# Substitutions in a nanobody against a T9SS sorting domain protein

The target was the T9SS type A sorting domain-containing protein of Arachidicoccus ginsenosidivorans.

Target sequence: MIQLKAISSIFSIKAYPNPAHDFVNLHLNGVSSPKGKVFIIDLSGKVIKTQVITATDTKIDMAGLATGVYLLKYADGVHDARFRIIKK

Starting nanobody, numbered sequentially along the chain: QVQLVESGGGLVQAGGSLRLSCAASRSTLSGYGIGWYRQAPGKQRELVADIITPGNIDYADSVKGRFTIARDNAKNTAYLQMNSLKPEDTAVYYCNAYSLRLDEGDLWGQGTQVTVSS

Folding the sequences together gives this model.
Amino acid sequence: MIQLKAISSIFSIKAYPNPAHDFVNLHLNGVSSPKGKVFIIDLSGKVIKTQVITATDTKIDMAGLATGVYLLKYADGVHDARFRIIKK
Amino acid sequence: QVQLVESGGGLVQAGGSLRLSCAASRSTLSGYGIGWYRQAPGKQRELVADIITPGNIDYADSVKGRFTIARDNAKNTAYLQMNSLKPEDTAVYYCNAYSLRLDEGDLWGQGTQVTVSS
Repeated sequence: MIQLKAISSIFSIKAYPNPAHDFVNLHLNGVSSPKGKVFIIDLSGKVIKTQVITATDTKIDMAGLATGVYLLKYADGVHDARFRIIKK
Repeated sequence: QVQLVESGGGLVQAGGSLRLSCAASRSTLSGYGIGWYRQAPGKQRELVADIITPGNIDYADSVKGRFTIARDNAKNTAYLQMNSLKPEDTAVYYCNAYSLRLDEGDLWGQGTQVTVSS
């Protein structure tokens, strides 16, 4: 008997590559229809970019951002994650 | 090293209010994002509220409109105002501070118990 188990996985997020040049891929596990946001935040705490996340795989454009360290912060009201990304 | 100390927990009737405080010792909280997390027995720890600046605040859906996070950098303290408390809010509440710098780890307090009776 095969059960439908598409949503039974533990929630996780991966962000790659790190270091990044032009983009970061955001890959979500354990959710089939994400309804969240990701924020790109610089060292001063300024939100540089906000992107709505509605797919399990999203390319986050980082072209034009200055070289440095950024925080990517994901939140959807239930789950959260943070990643420190080195922009080259 | 740096320690975070939570205070303000306790027992309260449903519908009541509590204000949690998180104070840092021997270092400043400026330059850190601040979060409040909670964990009930047998459940995973969950984010309650997060603040980097007054313009970047996030709340769990379950607490929106009832809880307010704030920080006072001059007093080196963060606060969680908890209004309209429900029995479901019963948990140990933890303060978390995280640096935006790549090579610094998170700071965690030991937690403060909040118990909401029906």

All structures and binding effects described here came from computation rather than measurement.

## Step 1: L102V

Leu102, in the binder's CDR3 loop, rested against target Arg84 and was shortened to valine. The binder with L102V was predicted to underperform the starting design, which remained the working design. No reliable bound structure emerged, but valine may have been too short to cover the arginine's hydrocarbon stem.

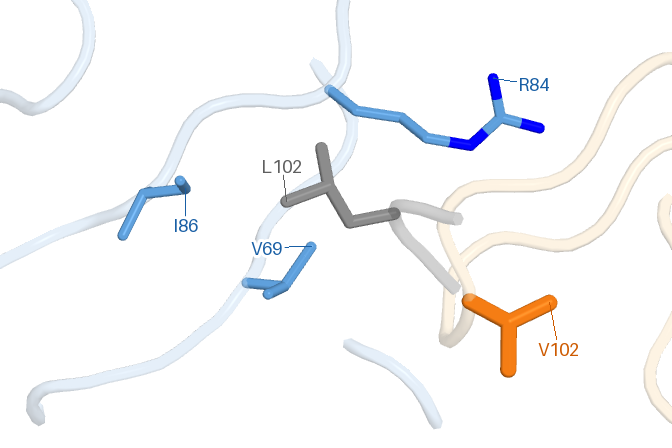
L102V overlaid on the earlier pose, with the old side chain gray, the new one orange, and target Val69, Arg84 and Ile86 blue. Only one of the repeated predictions is pictured each time, with dashes for its possible hydrogen bonds; the discussion ignores those that don't recur across predictions.

## Step 2: T53N, N56R and S99L

In the binder's CDR2, Thr53 touched target Gly45, while Asn56 met target Val47 and hydrogen-bonded to Lys73. Binder Ser99 made a backbone hydrogen bond to target Arg84. With T53N, N56R and S99L, the modelled binder appeared to bind less tightly. Its placement was uncertain. Arginine might have been repelled by target Lys73, although the substitutions could not be judged separately.

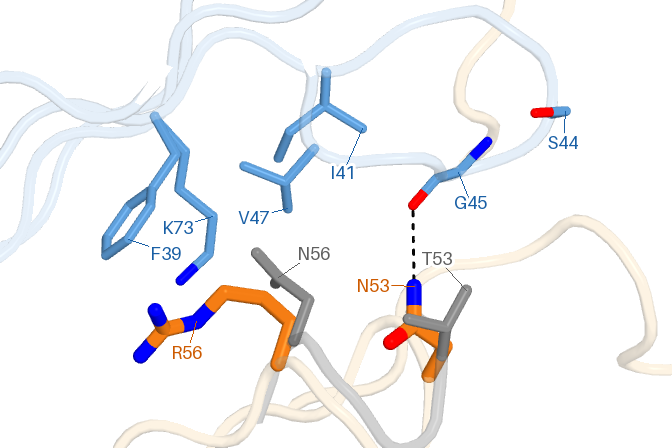
N56R and T53N near target Ile41, Gly45, Val47 and Lys73.

## Step 3: Y98Q

Binder Tyr98, in CDR3, lay against target Arg82 and became glutamine. Compared with the working design, the computed effect of Y98Q on binding was strongly negative. The new contacts could not be established. An aromatic ring offers arginine a broad, electron-rich face, which a flexible amide probably could not replace.

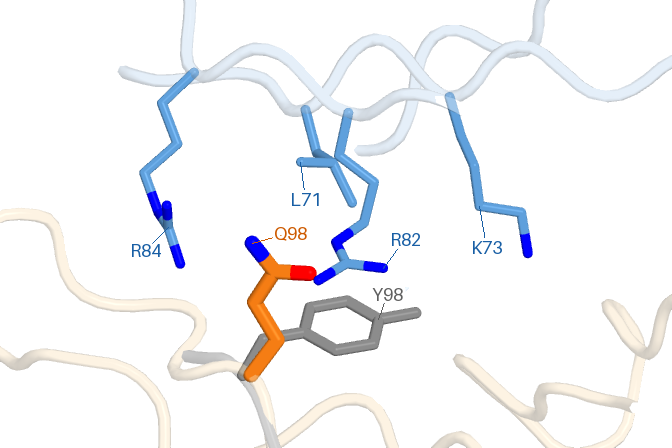
Y98Q superimposed on the earlier pose, beside target Leu71 and Arg82.

## Step 4: T53P

Proline replaced binder Thr53, which leaned on Gly45 in a target loop. Following T53P, the complex was predicted to be far less stable, and its geometry was unresolved. Proline restricts backbone rotation and lacks an amide hydrogen, so it may have distorted CDR2.

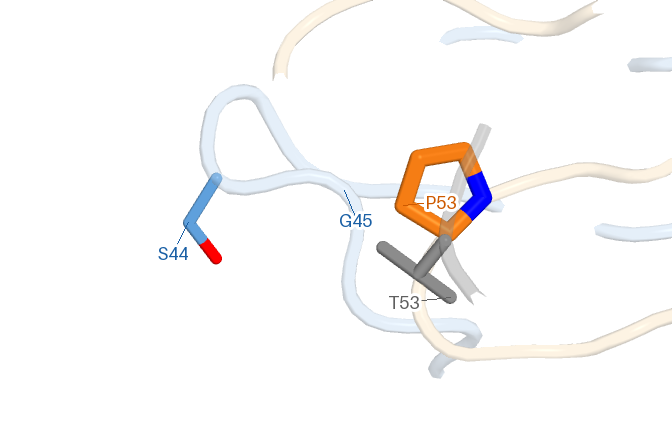
T53P beside target Ser44 and Gly45.

## Step 5: I52A, Y59K and S99P

Binder Ile52 contacted target Ile41, binder Tyr59 grazed target Gly77, and binder Ser99 bonded through the backbone to target Arg84. With I52A, Y59K and S99P, predicted binding deteriorated sharply against the working design. No dependable arrangement was found. Lost hydrophobic surface and a constrained CDR3 backbone were both plausible causes.

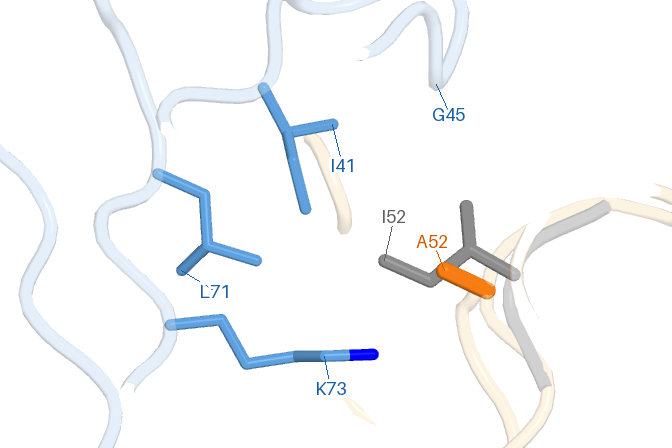
I52A overlaid on the earlier pose, near target Ile41, Gly45 and Leu71.

## Step 6: S99P

Binder Ser99, with its backbone hydrogen bond to target Arg84, was now changed alone. The binder with S99P was predicted to fall far short of the working design. Its contacts were uncertain, but proline may have bent CDR3 away from the arginine. This substitution was sufficient for a large loss, though that did not show its companions in step 5 to be harmless.

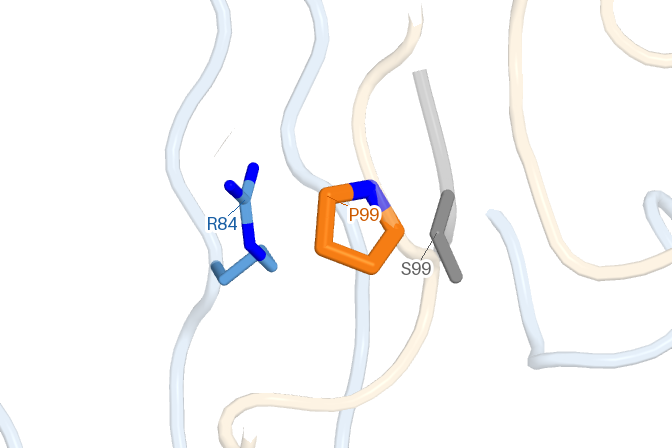
S99P beside target Arg84.

## Step 7: D50P

Binder Asp50, in CDR2, formed a salt bridge with Lys73 on a target strand. With D50P, the modelled binder appeared to bind much less tightly and could not be placed reliably. Proline removed the negative charge and may also have disturbed the binder's backbone; either could explain the loss.

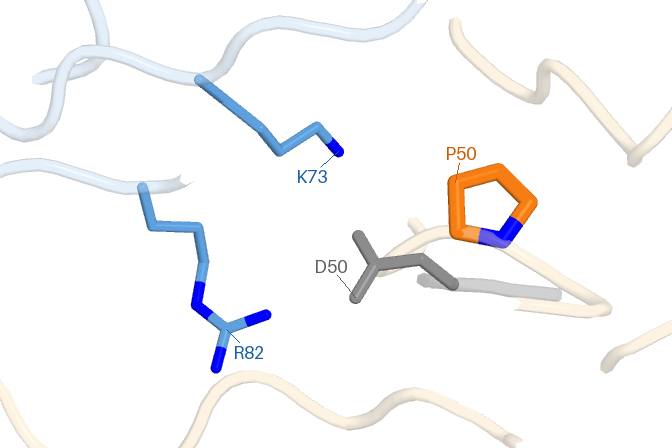
D50P set on the earlier pose, with target Lys73 and Arg82.

## Step 8: D50Q, Y98E and R101Y

Binder Asp50 paired with target Lys73, binder Tyr98 lay against target Arg82, and binder Arg101 brushed target Leu43 and Arg84. The computed effect of D50Q, Y98E and R101Y on binding was strongly unfavorable. No trustworthy structure resulted. Giving up a salt bridge and an aromatic contact together was a likely cause, though each share was unknown.

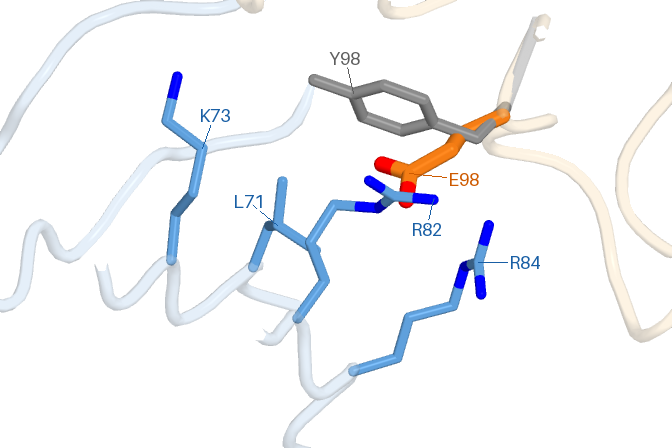
Y98E overlaid on the earlier pose, among target Leu71, Lys73, Arg82 and Arg84.

## Step 9: D58F

Binder Asp58, in CDR2, also formed a salt bridge with target Lys73 and touched Ala75. Following D58F, the complex was predicted to be much less stable, with no clear binding mode. Phenylalanine could not preserve the charge pairing, and its ring may have been too bulky for this site.

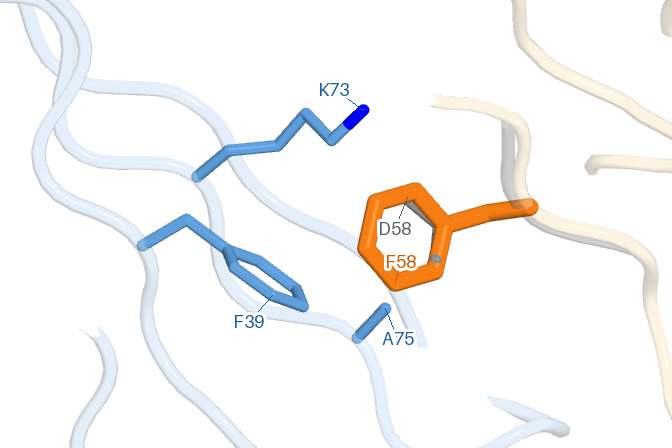
D58F superimposed on the earlier pose, near target Phe39, Lys73 and Ala75.

## Step 10: T53N, L100W and L102V

Binder Thr53 touched target Gly45, and binder Leu102 rested on target Arg84. Binder Leu100 only skimmed target Leu43, Ser44, Gly45, Leu71 and Arg84. With T53N, L100W and L102V, predicted binding improved, and all three substitutions entered the working design.

The new Trp100 nestled against target Ile41, Asp42, Gly45, Tyr70, Leu71 and Arg84. It hydrogen-bonded to the backbone of target Asp42 and made a backbone hydrogen bond to target Arg84. Binder Asn53 hydrogen-bonded to the backbone of target Gly45, while binder Val102 scarcely reached target Arg84.

Tryptophan combines a large nonpolar surface with a hydrogen-bond donor, which seemed to suit a site lined by both hydrophobic side chains and exposed backbone. Because L102V alone had been unfavorable, the gain probably came from L100W, T53N or their combination, but neither was tested alone.

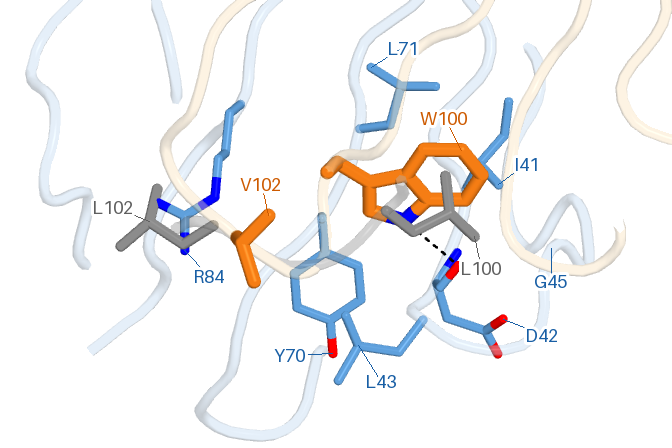
L100W and L102V with target Ile41, Asp42, Tyr70, Leu71 and Arg84.

## Step 11: D106S

Binder Asp106, in CDR3, formed a salt bridge with target Arg82. The binder with D106S was predicted to underperform the new working design by a wide margin. Its interface was undefined, but a short, neutral serine presumably could not hold the arginine as a carboxylate did.

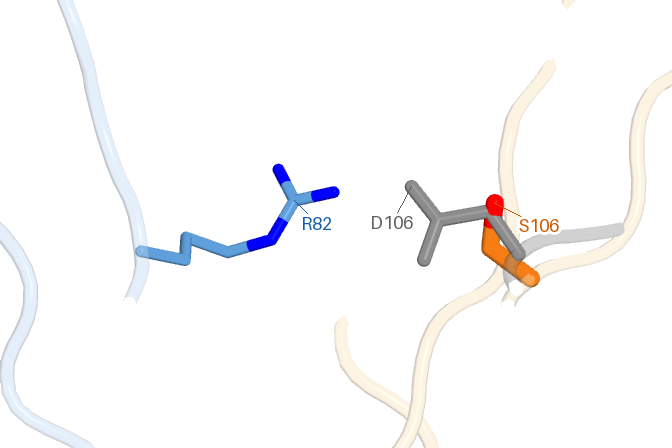
D106S set on the earlier pose, beside target Arg82.

## Step 12: I52L, Y59L and D106N

Binder Ile52 contacted target Ile41, binder Tyr59 lightly touched target Gly77, and binder Asp106 paired with target Arg82. With I52L, Y59L and D106N, the modelled binder appeared to bind far less tightly, and its position was doubtful. Leucine altered the branching at position 52, and asparagine removed the charge at 106. Either could have mattered despite the similar sizes, as could the lost ring at 59.

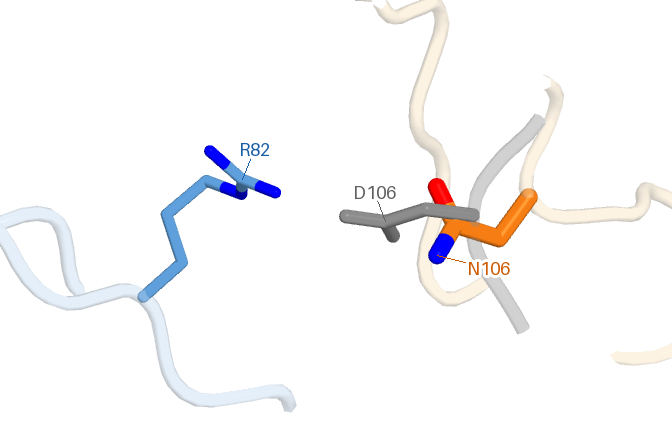
D106N overlaid on the earlier pose, beside target Arg82.

## Step 13: I52S

Binder Ile52 made a hydrophobic contact with Ile41 on a target strand. Against the working design, the computed outcome of I52S was strongly negative for binding. No new contacts could be assigned. A small, polar serine probably left that nonpolar surface poorly covered.

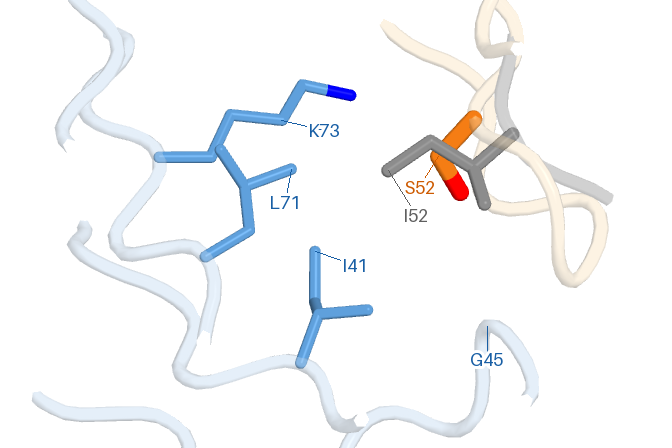
I52S superimposed on the earlier pose, near target Ile41, Gly45 and Leu71.

## Step 14: I52V, N56G and R101Q

Binder Ile52 met target Ile41, and binder Asn56 contacted target Val47 and Lys73. Binder Arg101 by now lay against target Leu43 and made a backbone hydrogen bond to target Arg84. Following I52V, N56G and R101Q, the predicted complex was far less stable and lacked a well-defined arrangement. Every substitution shortened a side chain, so together they may have thinned the interface.

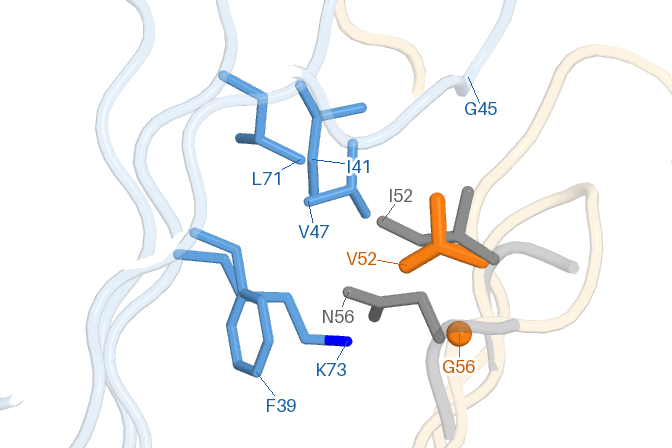
I52V and N56G set on the earlier pose, with target Ile41, Val47 and Lys73.

## Step 15: N56E

Glutamate replaced binder Asn56, which touched target Val47 and hydrogen-bonded to Lys73. With N56E, predicted binding deteriorated greatly. An acid near a lysine might have seemed attractive, and no reliable structure explained the result. Possibly another charge was poorly tolerated beside binder Asp50 and Asp58 and the target's hydrophobic side chains.

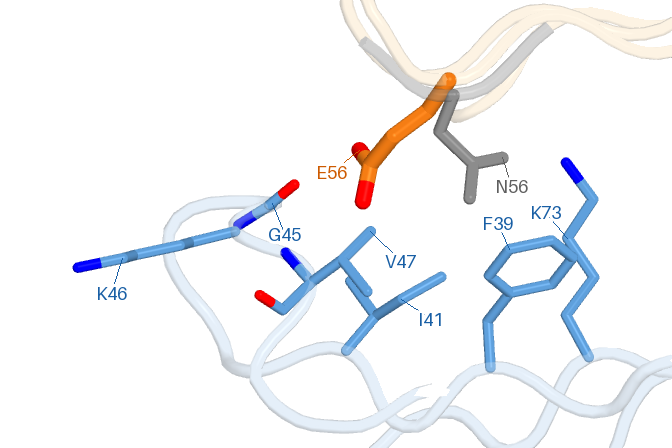
N56E overlaid on the earlier pose, among target Phe39, Ile41, Val47 and Lys73.

## Step 16: N53Q, Y98W and D106E

Binder Asn53 hydrogen-bonded to the backbone of target Gly45, while binder Tyr98 and Asp106 both engaged target Arg82. The binder with N53Q, Y98W and D106E was predicted to underperform the working design.

Binder Gln53 lost the hydrogen bond and only brushed target Ser44, Gly45 and Lys46. Binder Trp98 contacted target Leu71 as well as Arg82, and binder Glu106 kept the salt bridge. The longer amide may have fitted the target loop less well, but the retained contacts did not rule out costs at the other positions.

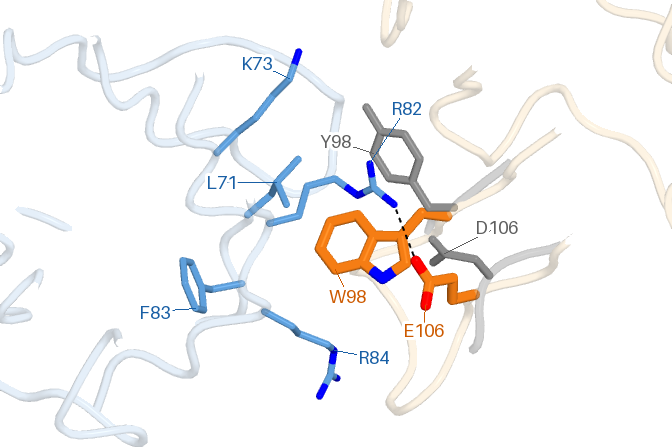
Y98W and D106E near target Leu71, Arg82 and Arg84.

## Step 17: G33L

Binder Gly33, in CDR1, had no persistent contact with the target. With G33L, the modelled binder appeared to bind more tightly, and the substitution was carried forward.

The leucine lay against target Lys73 and Arg82, and binder Tyr98 gained contact with target Leu71. Meanwhile, binder Asn56 lost its hydrogen bond to target Lys73, and binder Trp100 lost contact with target Gly45. Leucine probably filled a gap beside the hydrocarbon stems of the basic residues, outweighing those losses.

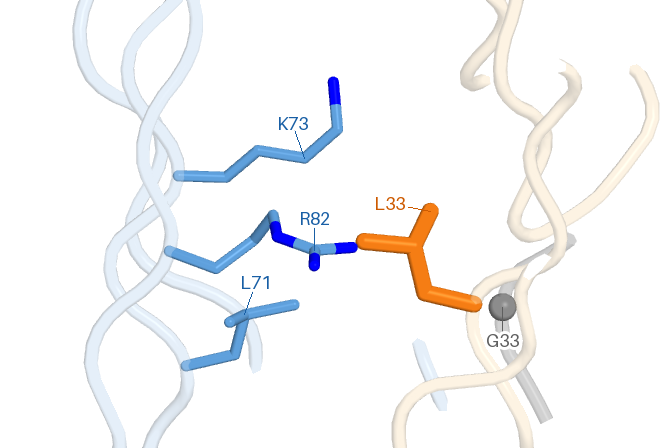
G33L with target Leu71, Lys73 and Arg82.

## Step 18: N56Y

Binder Asn56, which now only grazed target Val47, became tyrosine. The computed effect of N56Y on binding was positive, and it joined the working design.

The tyrosine settled against target Phe39, Ile41, Val47 and Lys73 and hydrogen-bonded to that lysine. Binder Trp100 regained contact with target Gly45. In exchange, binder Leu33 parted from target Arg82, binder Tyr98 parted from target Leu71, and binder Asp58 lost its salt bridge to target Lys73. A neutral ring with a polar tip apparently suited this largely hydrophobic patch, consistent with the poorer predictions for variants carrying glutamate, arginine or glycine here.

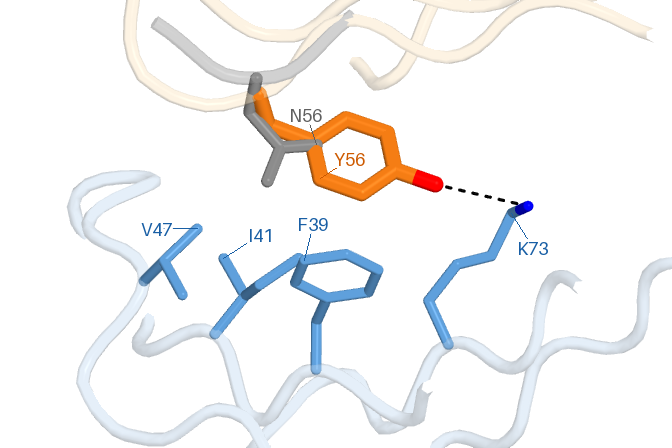
N56Y with target Phe39, Ile41, Val47 and Lys73.

## Step 19: D50R, N53Y and R101W

Binder Asp50 paired with target Lys73, binder Asn53 bonded to the backbone of target Gly45, and binder Arg101 rested on target Leu43. Following D50R, N53Y and R101W, the complex was predicted to be far less stable, and its contacts were uncertain. Charge reversal beside the lysine was a plausible cause, although the new rings might also have crowded the target loop.

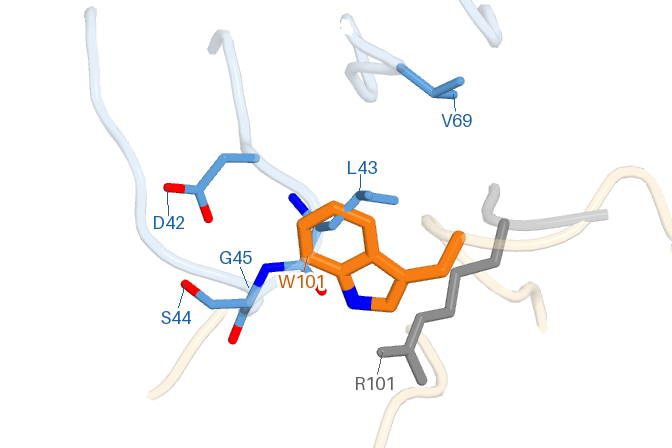
R101W superimposed on the earlier pose, near target Asp42, Leu43 and Val69.

## What the predictions favor

The best design was that of step 18, carrying G33L, T53N, N56Y, L100W and L102V. It was predicted to bind far better than the starting nanobody, and its interface was modelled with confidence.

Final sequence: QVQLVESGGGLVQAGGSLRLSCAASRSTLSGYLIGWYRQAPGKQRELVADIINPGYIDYADSVKGRFTIARDNAKNTAYLQMNSLKPEDTAVYYCNAYSWRVDEGDLWGQGTQVTVSS

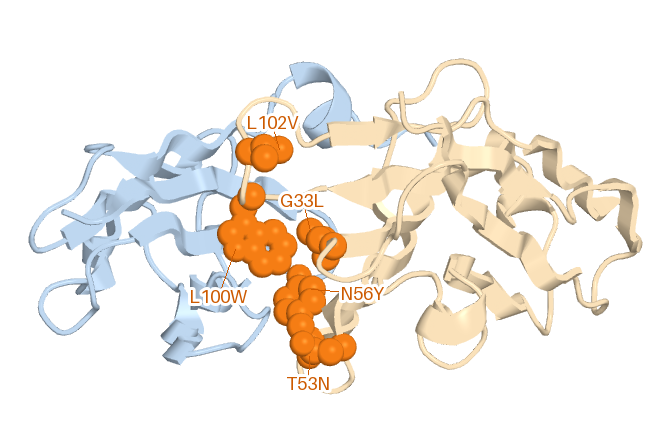
The final complex, with the target pale blue, the binder pale orange, and side chains that differ from the start as orange spheres.

The predictions favor large aromatic residues that can also hydrogen-bond. On the binder, Tyr56 covered the patch formed by target Phe39, Ile41 and Val47, while Trp100, which arrived with other substitutions, spanned target Ile41, Asp42, Leu71 and Arg84. Hydrophobic support is favored too, with isoleucine at binder position 52 against target Ile41 and leucine at binder position 33 against target Lys73.

They also favor acidic partners for the target's basic residues. In the final model, binder Asp50, Asp103 and Asp106 paired with target Lys73, Arg84 and Arg82, respectively. Target Arg82 also met binder Tyr98 and hydrogen-bonded to binder Asn96. Binder Asn53 and Arg101 held the target loop at Gly45 and Leu43. In the binder's framework, which was never varied, Tyr37 and Leu47 contacted target Asp80, and Asp61 contacted target Gly77.

Among single substitutions in the binder, the predictions disfavor proline at 50, 53 or 99, serine at 52 or 106, glutamate at 56, phenylalanine at 58 and glutamine at 98. Valine at 102 was also unfavorable alone, so its presence in the final design is no recommendation. Overall, they favor keeping the charge pairs at binder positions 50 and 106 and the shape of the loops, while adding nonpolar bulk where a side chain falls short of a nonpolar part of the target.